User: My target is GbsR, a MarR-family DNA-binding transcriptional regulator from Taibaiella. How does the starting 71-residue minibinder sit on it?

Target: MEQFRAKIEEHGNHYEKQGFSPVASRIMIYLILHPEGEATFEDIVSYFGVSKSAVSNALKLLSAMKIVTEMTKSGGRKRYFSSNFKEVFSTEWAVKGYRETREILEDIRKIRKQKDKVTEELGVIIEFIRLLEIEYPKIYEKARKNKQKK

Starting binder: SSLREEIAEEISDLLEKASDPLSRFFFFFFFHGGGLQTEEDFRELARVMKSNGYPDELIKLLEAIIRFRFQ

Folding the sequences together gives this model.
């Protein structure tokens, strides 16, 4: 993991600018890069050299977002954390999220009696999401096939 | 109902206040993705986001969407 420190800081800074907390952003990249795909709470604290409370808060946020899974291995007391990053961007999770979001917005638009700029913008956003539901699986499969050819 | 109309208008107002409509829907997608299934999942996310210092307007939007969805 030592060889990745510069990359973790580089990419962590990027996600921090997009609204993730500094520690959470770096832990997310750390877990993605981890060769075993998982790390203990103590490993993460030791690697970043930050407080246990800072790591705990970041892991609670990532777990609440379903980006990270916590587990305890059989017979052990240590908490292990792994990245769900591949599942978050999977076609199944993405399309389900898009569909549920669109359905809520359609209900909101249907309930609104005003025919104003907000109602028109909801219509555009709903159509954008509808297109994402259709196109996301096609784009993902094309990307997967292109990587296999290389 | 009148309550659903009030919540829908609250959500619409919060969405209008955001400076970039697509930026607020990126947030919405991540928090409404396939991993968040129950009302408690969403309320736990809102609590943890609040304790992590996320902007009040974002928390208000999430809480309004929870109320609309799970009345």
């Amino acid at each position: 993991m030592e060889q990745f420190r510069a990359k973790i800081e580089e990419h962590g800074n990027h996600y921090e600018k997009q609204g993730f907390s500094p520690v959470a952003s770096r832990i997310m990249i750390y877990l993605i890069l981890h060769p075993e795909g998982e790390a203990t709470f103590e490993d993460i604290v030791s690697y970043f050299g930050v407080s246990k409370s800072a790591v705990s808060n970041a892991l609670k946020l990532l777990s609440a977002m379903k980006i990270v899974t916590e587990m305890t291995k059989s017979g052990g007391r240590k908490r292990y954390f792994s990245s769900n990053f591949k599942e978050v961007f999977s076609t199944e999770w993405a399309v389900k999220g898009y569909r549920e979001t669109r359905e809520i917005l359609e209900d909101i638009r249907k309930i609104r009696k005003q025919k104003d700029k907000v109602t028109e913008e909801l219509g555009v956003i709903i159509e954008f999401i509808r297109l994402l539901e259709i196109e996301y699986p096609k784009i993902y499969e094309k990307a997967r096939k292109n990587k296999q050819k290389k | 109902s009148s309550l659903r109309e009030e919540i829908a208008e609250e959500i619409s107002d919060l969405l209008e206040k955001a400076s970039d409509p697509l930026s607020r829907f990126f947030f919405f997608f991540f928090f409404h993705g396939g991993g968040l299934q129950t009302e408690e999942d969403f309320r736990e996310l809102a609590r943890v986001m609040k304790s992590n210092g996320y902007p009040d307007e974002l928390i208000k939007l999430l809480e309004a969407i929870i109320r609309f969805r799970f009345q």

Model: The binder's first and fourth helices cover the target's Ile104, Ile108 and Ile111, flanked by salt bridges. Its third helix lies against target Leu61, Ala64 and Met65. All structures and binding outcomes here are computed predictions, not measurements.

User: How does Phe25Asp/Phe29Val/Leu45Phe affect binding?

Model: Negatively, by prediction. In the starting binder, Leu45 rests on target Ala64 and Met65, while Phe25 and Phe29 in helix 2 make little contact. The mutant cannot be placed reliably, and no single substitution can be blamed.

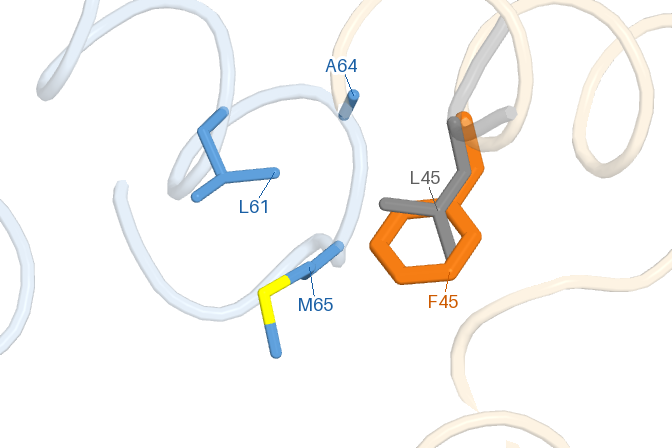
Leu45Phe, with the old side chain gray, the new one orange, and target Leu61, Ala64 and Met65 blue. These views use one predicted model apiece and draw its polar contacts as dashes; the discussion ignores those that don't recur across predictions.

User: True or false: Arg69Asp changes binding very little.

Model: True, as modelled. This helix 4 position loses its salt bridge to target Glu100 but still touches Ile104, suggesting the bridge adds little here. The starting design remains the current lead.

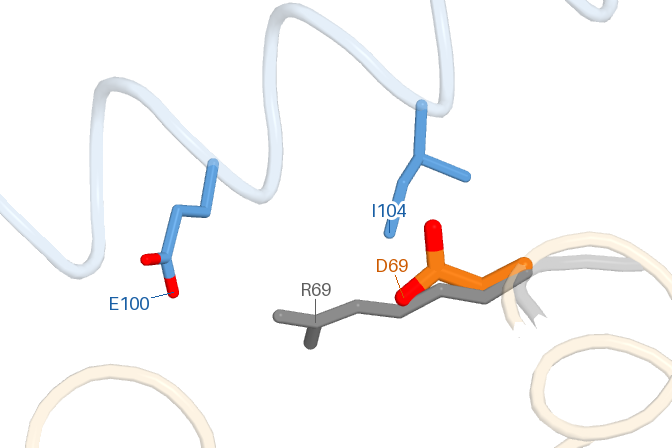
Arg69Asp beside target Glu100 and Ile104.

User: Should I expect Phe28Gln to boost binding?

Model: No, expect a decline. Phe28 has no consistent target contact, yet glutamine leaves the binder's placement uncertain. Perhaps the ring supports the fold around helix 2.

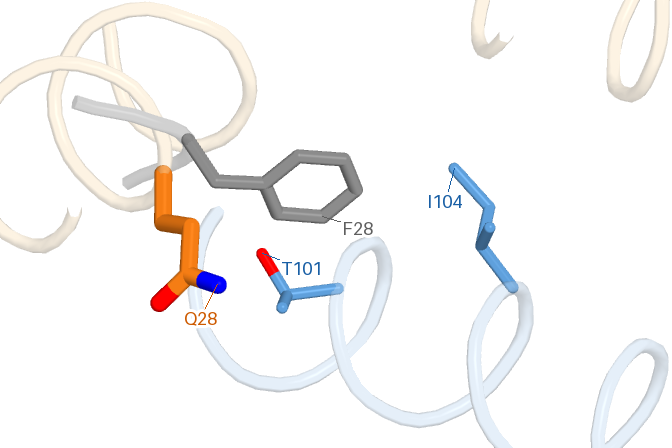
Phe28Gln with target Thr101 and Ile104.

User: What's the effect of Val48Ala?

Model: Positive, in the prediction. Valine on helix 3 touches target Lys60, Leu61 and Ala64; alanine keeps only Leu61. However, binder Asn52 gains a hydrogen bond to the backbone of target Asn57, and binder Ile65 reaches target Ile104. The smaller side chain may let the helix settle closer. This becomes the current lead.

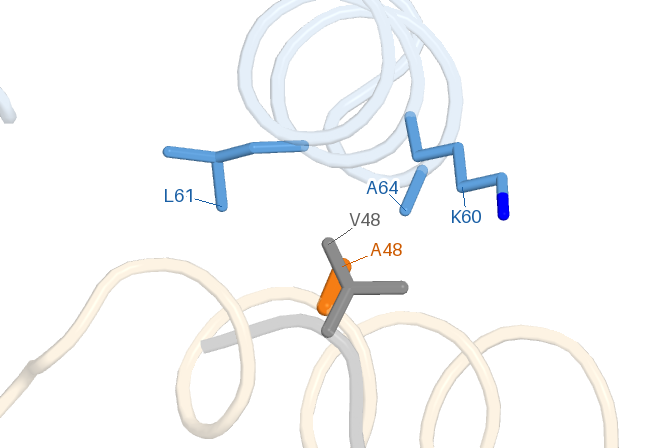
Val48Ala facing target Lys60, Leu61 and Ala64.

User: True or false: Asn52Glu makes little difference to that lead.

Model: False; predicted binding deteriorates. Glutamate stays against target Asn57 and Leu61 but trades the Asn57 backbone bond for one to Ser21. Unlike asparagine, it cannot donate a hydrogen bond to a backbone carbonyl, which may explain the loss.

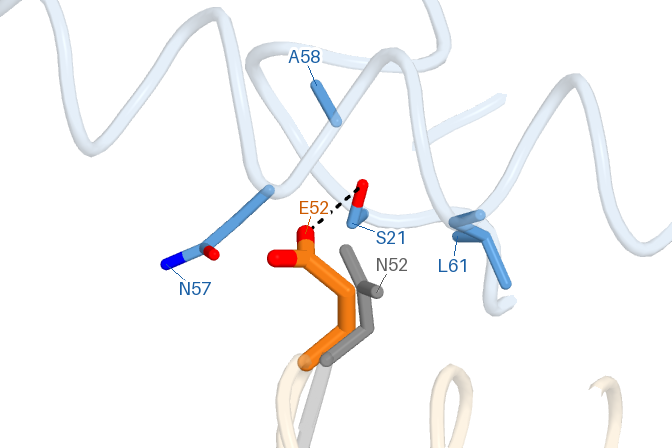
Asn52Glu among target Ser21, Asn57 and Leu61.

User: Is Tyr54His likely to strengthen binding?

Model: No, a decline is expected. This loop residue keeps its hydrogen bond to the target's Gly19 backbone and its Leu61 contact, while other packing moves from Gly19 to Phe20. The smaller, more polar ring may fill the site less well.

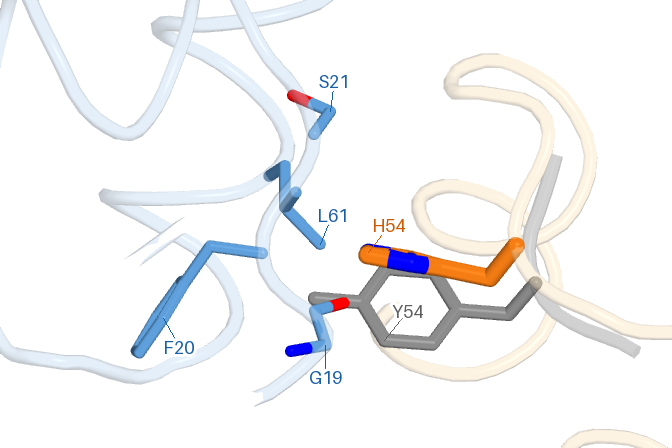
Tyr54His near target Gly19, Phe20 and Leu61.

User: What's the effect of Leu22Asn/Phe31Met/Phe68Trp?

Model: Positive, as computed. Binder position 31, in helix 2, moves from target Val88, Phe89 and Trp93 to Tyr98 and Ile129, where flexible methionine may fit better. In helix 4, Trp68 keeps target Asp107 and exchanges Ile108 and Ile111 for Ile104. Position 22 makes no lasting contact either way. Helix 2 also gains target Gln18, while helix 1 loses two salt bridges. The three carry forward together, their individual contributions unresolved.

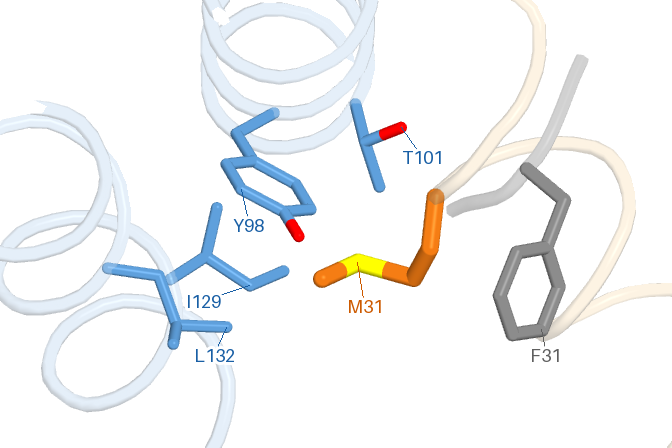
Phe31Met near target Tyr98 and Ile129, with the old binder overlaid on the new pose.

User: True or false: Arg24Lys/Phe25Asn leaves binding much like the current lead's.

Model: True, by prediction. Lys24 loses arginine's contact with target Gln18. Asn25 touches Gln18 but gives up a backbone hydrogen bond there, along with packing against target Gly19, Phe20 and Met65. The binder shifts, and rearranged helix 1 contacts may compensate. Neither substitution is kept.

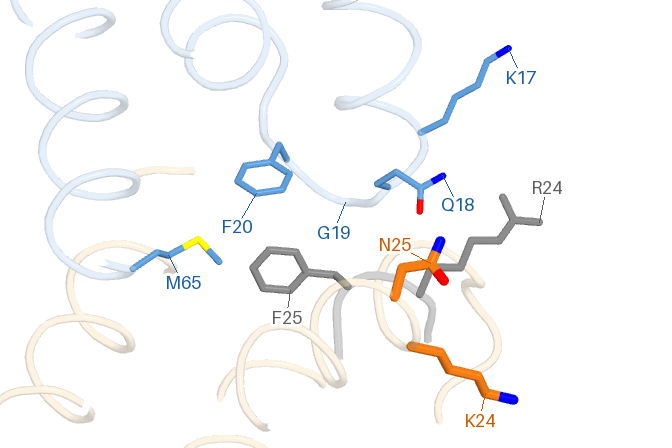
Arg24Lys/Phe25Asn with target Gln18, Gly19, Phe20 and Met65.

User: Should I expect a boost from Gln37Tyr?

Model: No, expect weaker binding. The loop glutamine only grazes target Lys96, whereas tyrosine bonds to the Met65 backbone and lies against Met65, Lys66 and Trp93. But the binder shifts, and its Ser12 loses a hydrogen bond to target Arg112. The local gain may cost a better overall fit.

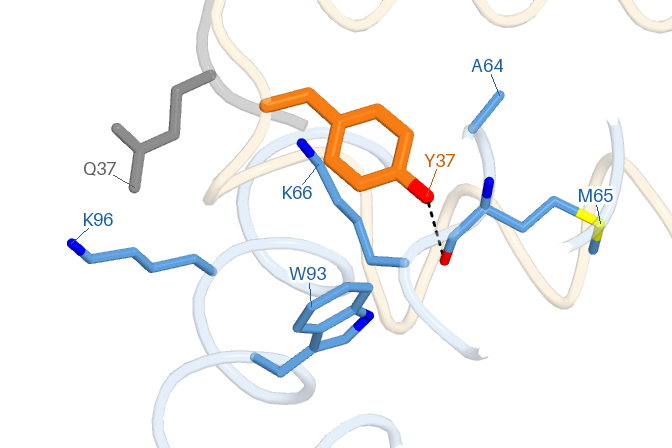
Gln37Tyr beside target Met65, Lys66, Trp93 and Lys96.

User: What's the effect of Arg24Tyr on binding?

Model: Negative, as modelled. Arginine's contact with target Gln18 disappears, and tyrosine finds no stable partner. The binder again shifts and reshuffles its helix 1 contacts, so the cost may be partly indirect.

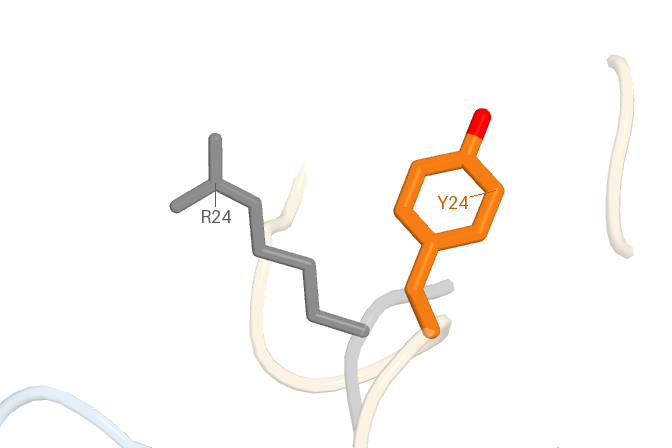
Arg24Tyr, with the old binder overlaid on the new pose and no target residue near enough to draw.

User: True or false: Phe30Leu/Trp68Tyr hardly changes binding.

Model: False; predicted binding improves. Leu30 in helix 2 keeps the backbone hydrogen bond and packing with target Thr101. Tyr68 adds a hydrogen bond to target Asp107, a good partner for a hydroxyl. Both positions lose target Ile104, and helix 1 sheds some contacts. The new bond may help, but neither substitution is tested alone. This mutant becomes the current lead.

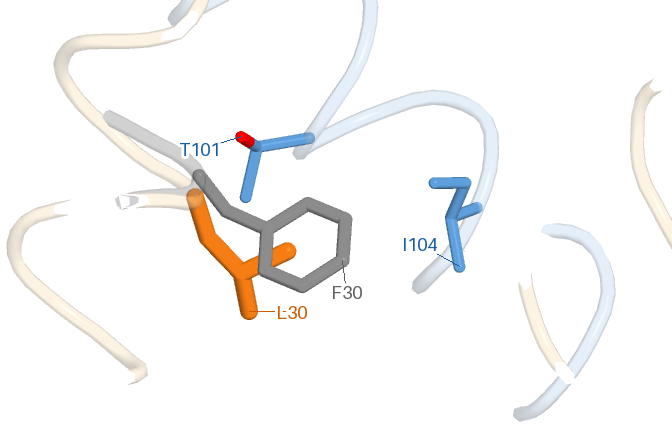
Phe30Leu beside target Thr101 and Ile104.

User: Should Arg24Tyr/Arg69Tyr boost binding?

Model: No, expect a steep decline. Position 24 has no regular partner before or after. Tyr69 replaces the salt bridge to target Glu100 with a bond to its backbone and adds Ile104 packing. Meanwhile, binder Leu30 and Gly34 lose backbone hydrogen bonds to target Thr101 and Lys96, which may account for the drop.

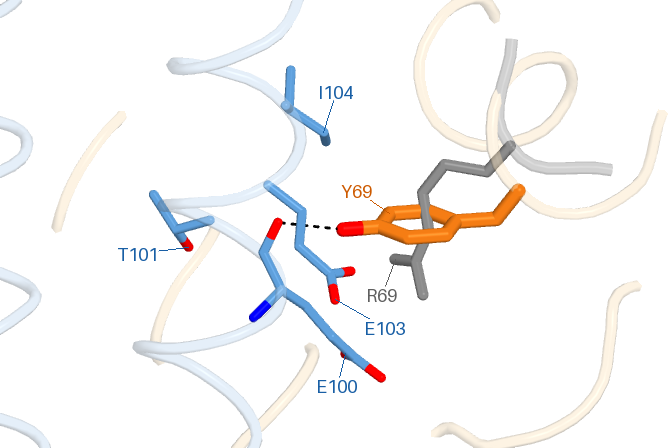
Arg69Tyr near target Glu100 and Ile104.

User: What's the effect of Ala8Pro/Arg24Phe?

Model: Negative, by prediction. Ala8 only brushes target Ile108, while proline meets Asp107 and Ile111; binder Phe24 just reaches target Gln18. These contacts don't explain the decline, though proline could strain helix 1.

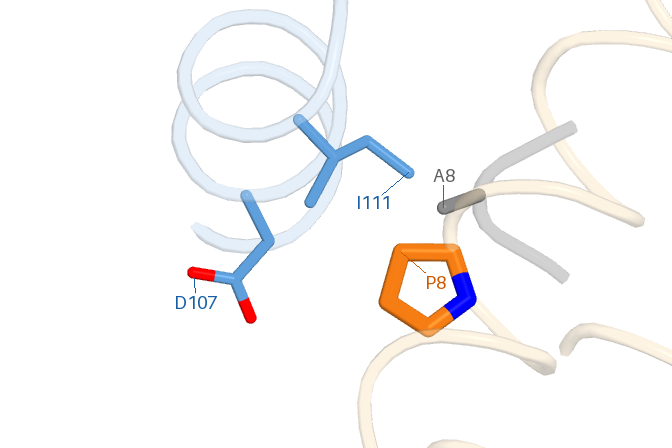
Ala8Pro by target Asp107 and Ile111, with the old binder overlaid on the new pose.

User: True or false: Phe25His changes binding very little.

Model: False; modelled binding deteriorates sharply. Phenylalanine lies against target Gly19 and Phe20, histidine against Gln18 and Gly19. Losing hydrophobic contact with Phe20 may matter, but it cannot be the whole explanation: the earlier Asn25 mutant also loses it, without a net penalty, in a different background and pose.

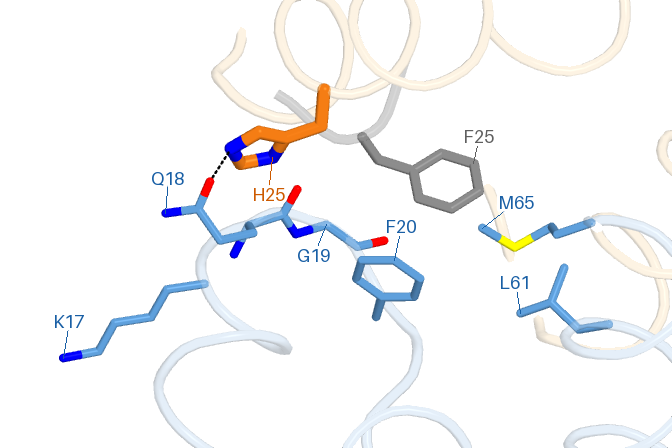
Phe25His among target Gln18, Gly19 and Phe20.

User: Should I expect Leu30Met/Asp41Ser to help?

Model: No, expect a large decline. Met30 preserves leucine's contacts with target Thr101, but Ser41 in helix 3 loses the salt bridge to target Lys66. Binder Gly34 and Leu36 also lose backbone bonds to target Lys96. That casts suspicion on the missing charge without isolating it.

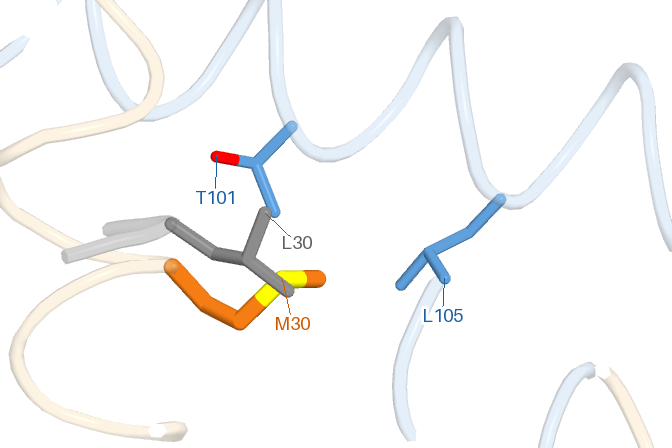
Leu30Met next to target Thr101 and Leu105.

User: What's the effect of Pro21His?

Model: Positive, as computed, and it is kept. Proline has no persistent target contact, and histidine only skims target Lys17, Gln18 and Gly19. Such light contacts explain little; removing proline might also relax the backbone early in helix 2.

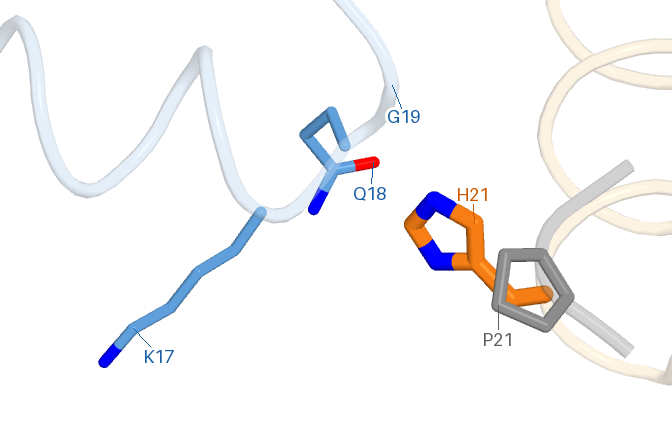
Pro21His near target Lys17, Gln18 and Gly19, with the old binder overlaid on the new pose.

User: Which design comes out best overall?

Model: The one carrying Pro21His/Leu22Asn/Phe30Leu/Phe31Met/Val48Ala/Phe68Tyr. It is predicted to bind far better than the start, with a confidently modelled interface.

Final binder: SSLREEIAEEISDLLEKASDHNSRFFFFFLMHGGGLQTEEDFRELARAMKSNGYPDELIKLLEAIIRYRFQ

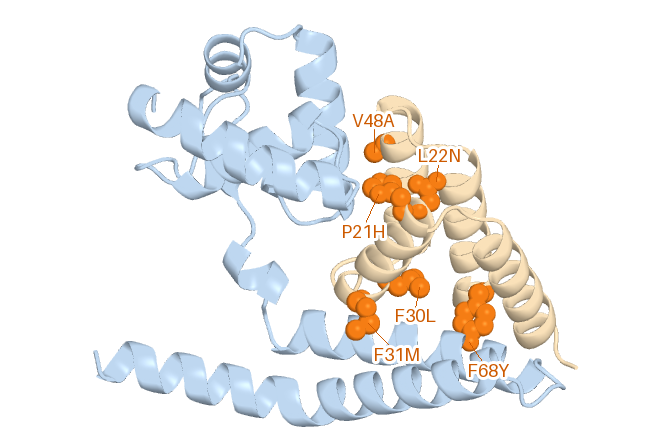
The final complex, with the target pale blue, the binder pale orange, and side chains that differ from the start as orange spheres.

User: So what does this target want from a binder?

Model: The predictions favor a hydrophobic helix 2, with Phe25 and Phe28 against target Phe20, and Phe27, Leu30 and Met31 around target Thr101. Near target Leu61, they favor a small residue at binder position 48, with Asn52 and Tyr54 hydrogen bonding to the target backbone. The best design also pairs its Asp41 with target Lys66 and its Tyr68 with target Asp107, while helix 1 covers target Ile108 and Ile111.

They disfavor histidine at binder positions 25 and 54, glutamine at 28, glutamate at 52 and tyrosine at 37. Every mutant with an aromatic residue at 24 also fares worse, though only tyrosine is tested alone. Backbone bonds from the binder's loop to target Lys96 look worth protecting, since two of the steepest predicted declines involve losing at least one.